# Side-chain edits in a minibinder against SdhE

The target was the FAD assembly factor SdhE.

Target sequence: MDDGASALPPLSRLRWLCRRGMKELDVMLEAYLARAWETASQDEKQAFVRLLDRQDPELWDWLTGRTEPEERDLAHVVSRIRQPYAD

Starting binder: NGDEEARRRLAEEAYRIGAALQREARRRFREKFGDRASEAARREELEVLIIAIIIVVKIKNPKKRLSIEQIRRKIREFEELRRRVNRILNQ

Predicted structure:
Amino acid sequence: MDDGASALPPLSRLRWLCRRGMKELDVMLEAYLARAWETASQDEKQAFVRLLDRQDPELWDWLTGRTEPEERDLAHVVSRIRQPYAD
Amino acid sequence: NGDEEARRRLAEEAYRIGAALQREARRRFREKFGDRASEAARREELEVLIIAIIIVVKIKNPKKRLSIEQIRRKIREFEELRRRVNRILNQ
């Protein structure tokens, strides 16, 4: 299973993927990219890319803290995205 | 017990404050800017609403119940958000 799976999309594609049409979600995701993507670990970057595959209602519930992801790597990146808005 | 009753009453008050803040902010932003809001103004409005929503979710979270002191801190955070709304609208 060794391919290019660890390869990350370019930042321009990530910005496009963060524009989901729900304004509140777009703001949170775009702010994360601007402040945190450059210095995030490889594991965090991969988790963020996987997070973008989820449906908007589930993602919103995670980002507001209504529910939490079961997978720890997703929970970690959700907490990083939420950080400027959380205590 | 009486401490839990006081905590629950305060949490209900904090929830009402946060809900009222969200409604008031949306109304006042629409009245001032309507559909003419700049990108920056719209972003500021959304940030205020996002913060208020997250605080309300924390107050109502049955799995991670806030202490009385933590709830008082959240009420102060709503007061700061209200002041931020006023600053944005007075520009």
């Amino acid at each position: 299973m060794d391919d290019g799976a660890s390869a990350l999309p370019p930042l321009s594609r990530l910005r496009w993927l963060c524009r989901r049409g729900m304004k509140e979600l777009d703001v949170m995701l775009e702010a994360y990219l601007a402040r945190a993507w450059e210095t995030a670990s490889q594991d965090e970057k991969q988790a963020f890319v996987r997070l973008l595959d989820r449906q908007d209602p589930e993602l919103w519930d995670w980002l507001t803290g209504r529910t939490e992801p079961e997978e720890r790597d997703l929970a970690h990146v959700v907490s990083r995205i939420r950080q400027p808005y959380a205590d | 017990n009486g401490d839990e009753e006081a905590r629950r009453r305060l949490a209900e008050e904090a929830y009402r404050i946060g809900a009222a803040l969200q409604r008031e902010a949306r109304r006042r932003f629409r009245e001032k800017f309507g559909d003419r809001a700049s990108e920056a103004a719209r972003r500021e409005e959304l940030e205020v609403l996002i913060i208020a929503i997250i605080i309300v979710v924390k107050i109502k979270n049955p799995k991670k119940r806030l202490s009385i002191e933590q709830i008082r801190r959240k009420i102060r955070e709503f007061e700061e958000l209200r002041r931020r709304v006023n600053r944005i609208l007075n520009q």

All structures and binding effects described here were predicted by computation, and none was measured.

## The contact face of helix 2

The first mutant was p.Ile51Trp/p.Val57Tyr. In the starting binder, the initial parent, Ile51 lay against target Tyr85, and Val57 against target Thr64, Gly65 and Arg66. The mutant ranked far worse. It could not be placed reliably on SdhE; perhaps one or both aromatic rings were too bulky.

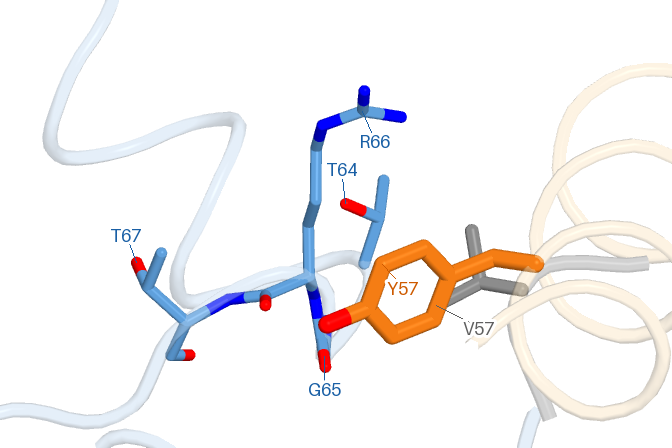
Binder edit p.Val57Tyr overlaid on the parent's pose, with the old side chain gray, the new one orange, and target Thr64, Gly65, Arg66 and Thr67 blue. These views use one predicted model apiece and draw its polar contacts as dashes; the discussion ignores those that don't recur across predictions.

In p.Leu46Lys, the leucine being replaced rested on target Lys23, Glu24 and Val27. This edit was predicted to diminish binding sharply. No convincing complex emerged, plausibly because lysine sacrificed nonpolar packing and brought a like charge toward target Lys23.

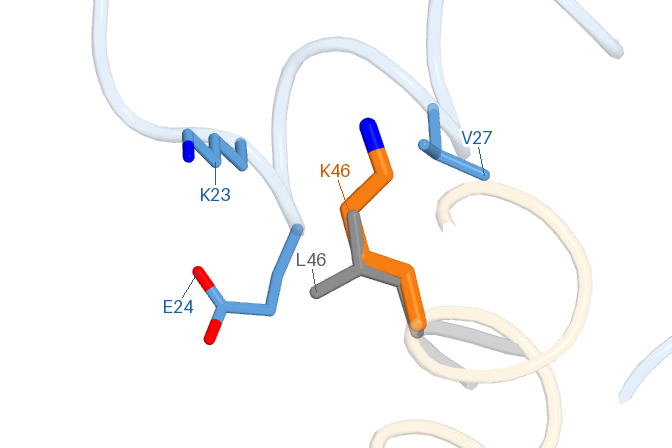
Binder edit p.Leu46Lys overlaid on the parent's pose, beside target Lys23, Glu24 and Val27.

The pair p.Leu46Glu/p.Ile50Asn changed that leucine along with Ile50, which contacted target Glu24, Val27, Met28 and Tyr85. It was a much poorer predicted binder. Its placement was uncertain, but position 46 had now fared badly with either charge, suggesting a need for hydrophobic cover. The asparagine's share could not be separated.

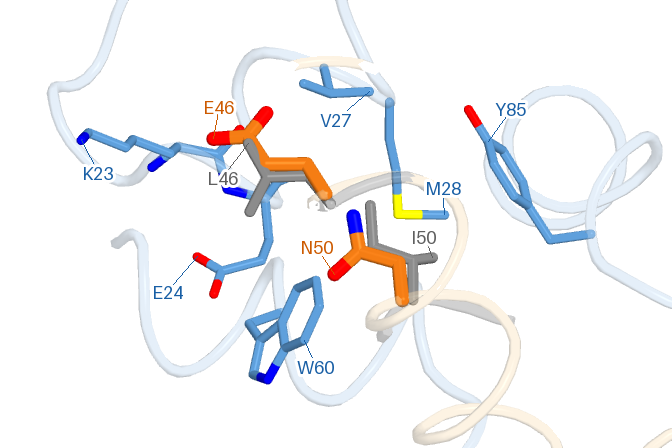
Binder edits p.Leu46Glu/p.Ile50Asn overlaid on the parent's pose, near target Lys23, Glu24, Val27, Met28 and Tyr85.

Next came p.Ile53Ser/p.Glu77Arg. Binder Ile53 touched target Trp60 and Thr64, while Glu77, on helix 3, had no steady partner. The mutant ranked better and became the parent. Ser53 kept the Trp60 contact, and Arg77 formed a salt bridge with target Asp87. Either the new charge pair or relief of crowding at position 53 could have helped.

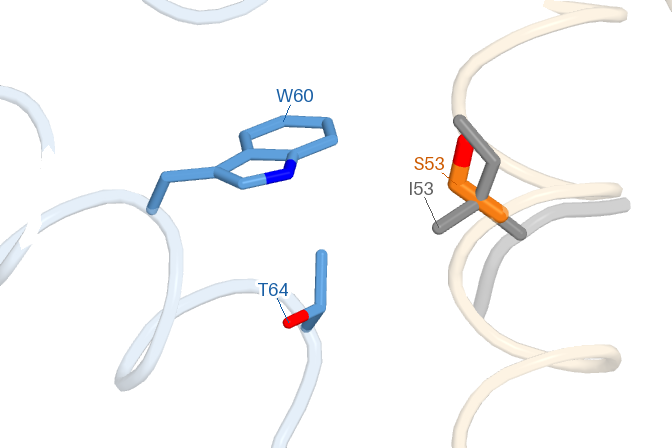
Binder edit p.Ile53Ser beside target Trp60 and Thr64.

Binder Ile54, seated among target Thr64, Arg82 and Tyr85, was changed in p.Ile54Val. This mutant was predicted to bind far more weakly. Valine only grazed target Leu63, Thr64 and Tyr85, so isoleucine's one extra carbon probably supplied the reach to fill this site.

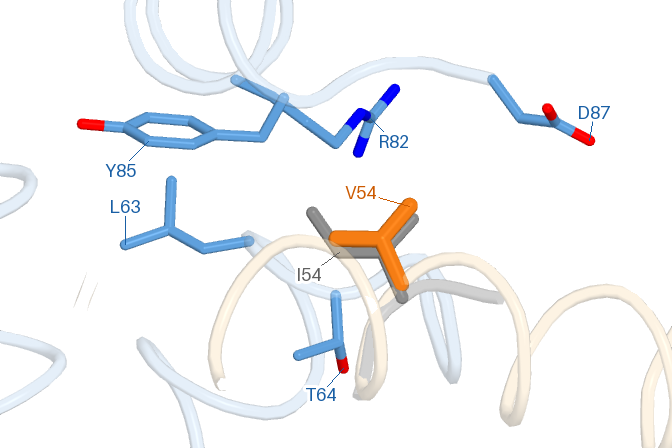
Binder edit p.Ile54Val among target Leu63, Thr64, Arg82 and Tyr85.

## The rim of the interface

In p.Glu47Asp/p.Lys74Tyr, the original glutamate brushed target Tyr85 and the lysine paired with target Asp87. The result ranked worse. Asp47 skimmed target Val27 and Tyr85, Tyr74 scarcely reached Asp87, and binder Arg43 settled against Val27. A salt bridge was gone, but the cost could also have come from aspartate, which suits a helix less well than glutamate.

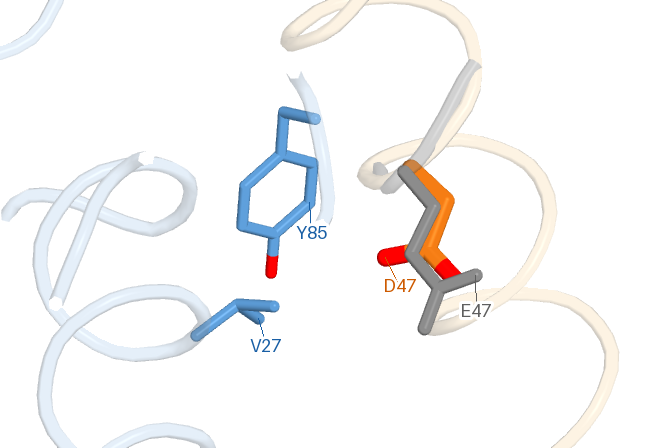
Binder edit p.Glu47Asp near target Val27 and Tyr85.

The edit p.Glu45Leu replaced a glutamate with no lasting target contact. It was predicted to boost binding and was carried forward. Leu45 had no steady partner either, although binder Ile55 now leaned on target Asp87. The contacts offered no direct explanation; leucine may have stabilized helix 2.

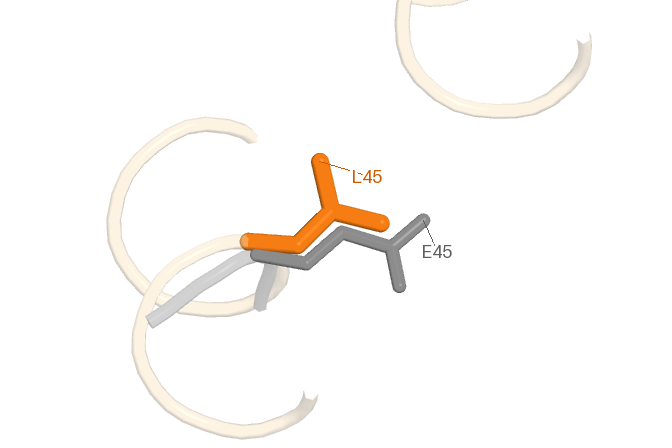
Binder edit p.Glu45Leu, with no target residue near enough to draw.

## Facing the target's C-terminal end

With p.Ile54Tyr, the edit again fell on the isoleucine between target Thr64, Arg82 and Tyr85. The mutant ranked far worse than the parent. It had no dependable binding mode. Taken with valine, tyrosine suggested a closely fitted site that tolerated neither a shorter side chain nor a large ring.

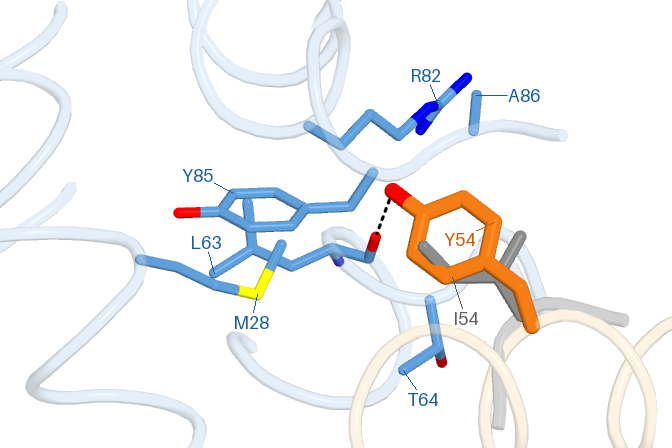
Binder edit p.Ile54Tyr among target Met28, Leu63, Thr64, Arg82 and Tyr85.

The charge reversal p.Lys74Glu replaced a lysine that lay against target Asp87 and formed a salt bridge with it. Predicted binding was essentially unchanged, and the parent was retained. Glu74 made no steady contact, while binder Ile54 lost target Arg82 and binder Ile55 lost Asp87. These interactions were apparently dispensable, as exposed salt bridges often are.

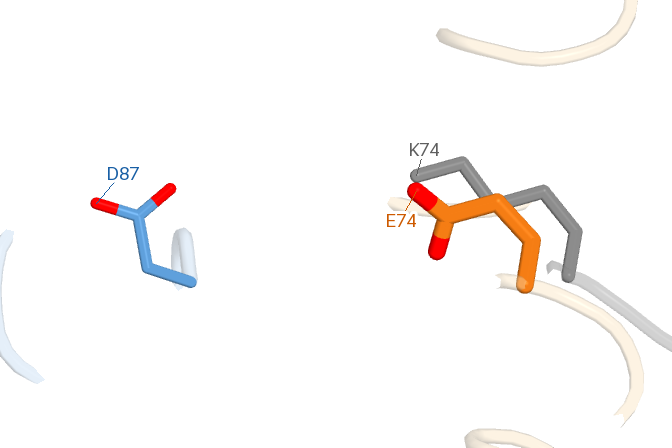
Binder edit p.Lys74Glu with target Asp87.

## Between the target's Arg66 loop and Tyr85

Mutant p.Val57Gln/p.Arg77Tyr altered a valine resting on target Thr64 and Arg66, and the arginine paired with target Asp87. It was a far poorer predicted binder. No reliable pose was found. A longer, polar side chain against the loop, loss of the charge pair, or both might have been responsible.

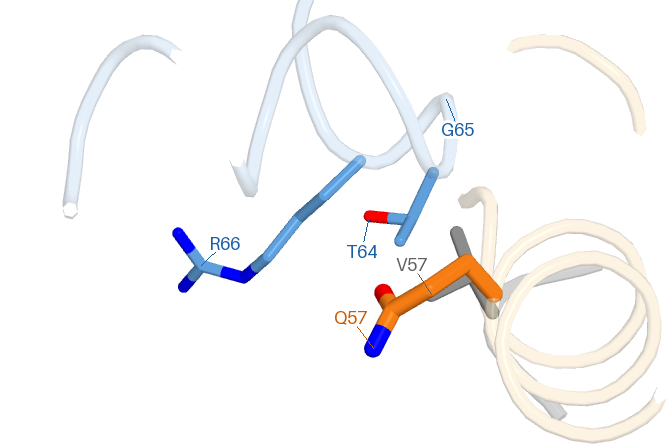
Binder edit p.Val57Gln beside target Thr64, Gly65 and Arg66.

Before p.Ile51Phe/p.Ser53Glu, binder Ile51 touched target Tyr85 and binder Ser53 touched target Trp60. The mutant ranked about level with the parent and was not kept. Phe51 still met Tyr85, while Glu53 lay along target Trp60 and Thr64 and formed a salt bridge with Arg66. Binder Ile54 and Ile55 lost target Arg82 and Asp87, respectively. The edits may have been individually neutral or may have offset each other.

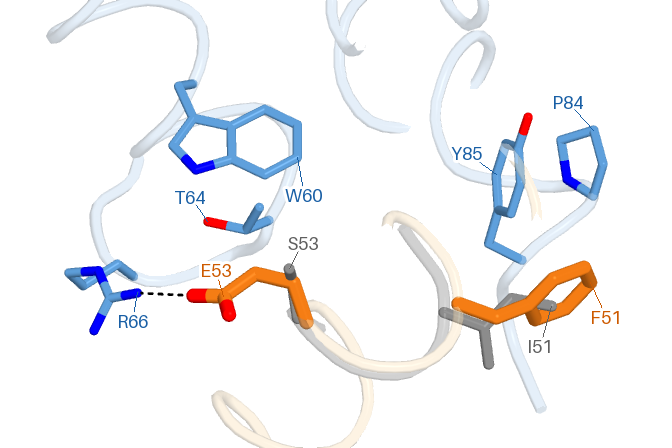
Binder edits p.Ile51Phe/p.Ser53Glu with target Trp60, Thr64, Arg66 and Tyr85.

The combination p.Ile54Val/p.Lys58Asn changed the isoleucine contacting target Thr64, Arg82 and Tyr85, plus a lysine that by then only grazed target Asp87. It was predicted to diminish binding greatly. Val54 made glancing contacts with target Leu63, Thr64, Tyr85 and Asp87, as did Asn58 with Thr64 and Asp87. Given its earlier effect alone, valine probably sufficed to explain the drop.

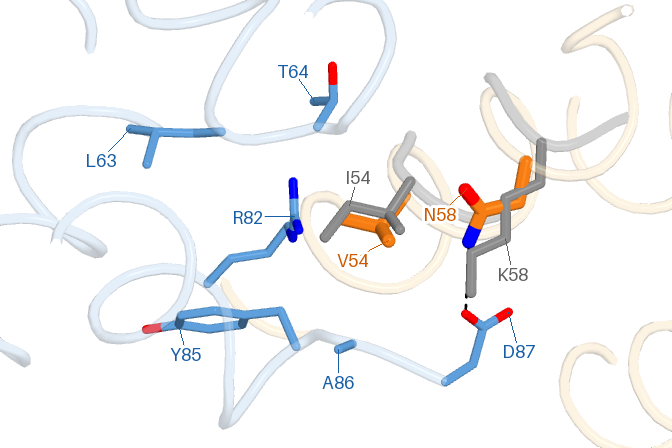
Binder edits p.Ile54Val/p.Lys58Asn near target Leu63, Thr64, Arg82, Tyr85 and Asp87.

The same two residues, the well-packed isoleucine and the lysine near target Asp87, were replaced in p.Ile54Gln/p.Lys58Gln. This mutant ranked far worse. Its position on SdhE was unresolved. A polar amide would likely be a poor substitute for isoleucine's packing, although the second edit may have contributed.

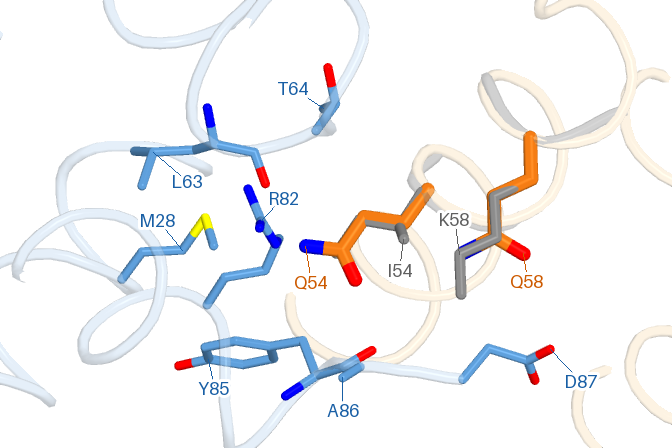
Binder edits p.Ile54Gln/p.Lys58Gln overlaid on the parent's pose, near target Thr64, Arg82, Tyr85 and Asp87.

## Beside target Trp60

The single edit p.Ser53Val replaced the serine lying against target Trp60. The mutant was predicted to bind much more weakly. Valine touched both Trp60 and Thr64 of the target, so lost contact was not the explanation. Its rigid, β-branched shape, shared with the starting isoleucine, may have fitted poorly here.

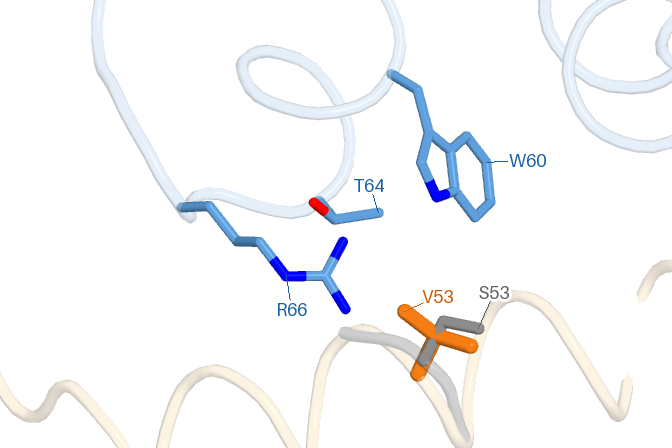
Binder edit p.Ser53Val beside target Trp60, Thr64 and Arg66.

In p.Ala40Glu/p.Ser53Glu, that serine on target Trp60 changed together with an alanine lacking any steady target contact. The mutant ranked better and became the parent. Glu53 again lay along target Trp60 and Thor64 and paired with Arg66, Glu40 found no partner, and binder Ile55 lost target Asp87. Glutamate's unbranched stem and terminal charge seemed well matched to this spot. Still, it had brought no net gain alongside Phe51, so an indirect contribution from Glu40 remained possible.

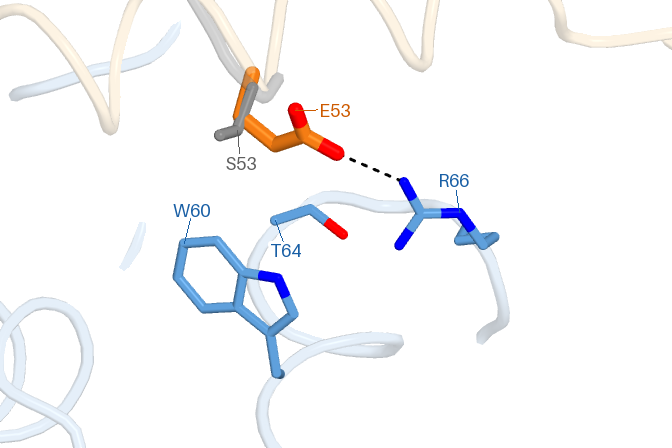
Binder edit p.Ser53Glu beside target Trp60, Thr64 and Arg66.

Mutant p.Glu53Thr/p.Arg77His exchanged the glutamate spanning target Trp60, Thr64 and Arg66, and an arginine now only lightly touching target Asp87. It was a poorer predicted binder. Thr53 retained Trp60 and Thor64 but lacked the salt bridge, while His77 rested on Asp87. Losing the charge and restoring a β-branch at position 53 was a plausible cause, though histidine's effect was not isolated.

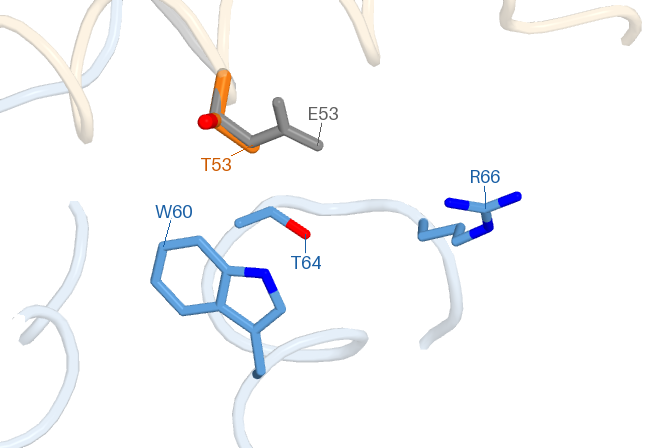
Binder edit p.Glu53Thr beside target Trp60, Thor64 and Arg66.

## The whole interface

The best design carried p.Ala40Glu/p.Glu45Leu/p.Ile53Glu/p.Glu77Arg relative to the start and ranked far better than it. Its confidently modelled interface included salt bridges from binder Arg26, Glu53 and Lys74 to target Glu24, Arg66 and Asp87, respectively.

Final binder: NGDEEARRRLAEEAYRIGAALQREARRRFREKFGDRASEEARRELLEVLIIAEIIVVKIKNPKKRLSIEQIRRKIRRFEELRRRVNRILNQ

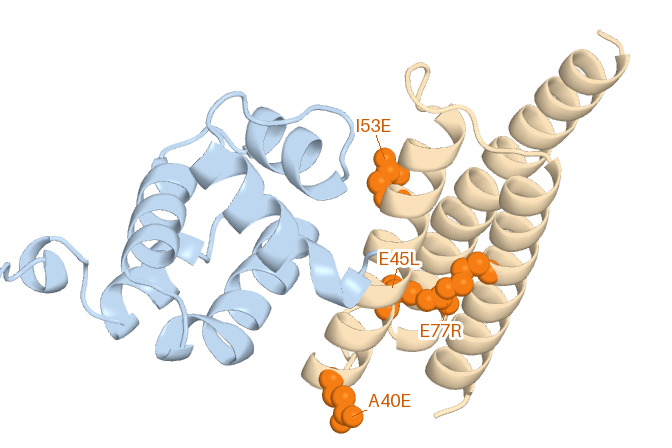
The final complex, with the target pale blue, the binder pale orange and side chains differing from the start as orange spheres.

The predictions favored an aliphatic stripe along binder helix 2: Leu46 and Ile50 over the patch around target Val27, Ile51 on target Tyr85, Ile54 between target Thr64 and Tyr85, and Val57 against the target's Gly65 loop. Single edits supported Leu46 and Ile54 most directly. At binder position 53 they favored a polar side chain without a β-branch, either serine or a glutamate able to reach target Arg66. Away from the contact face, leucine was preferred to glutamate at binder position 45, while positive charge at 74 appeared optional with Arg77 present.

The changes to avoid were charge at binder position 46, valine at 53, and a shorter or aromatic side chain at 54. On the weaker evidence of paired edits, the predictions also disfavored polar amides at 50, 54 and 57, and large rings at 51 and 57 together.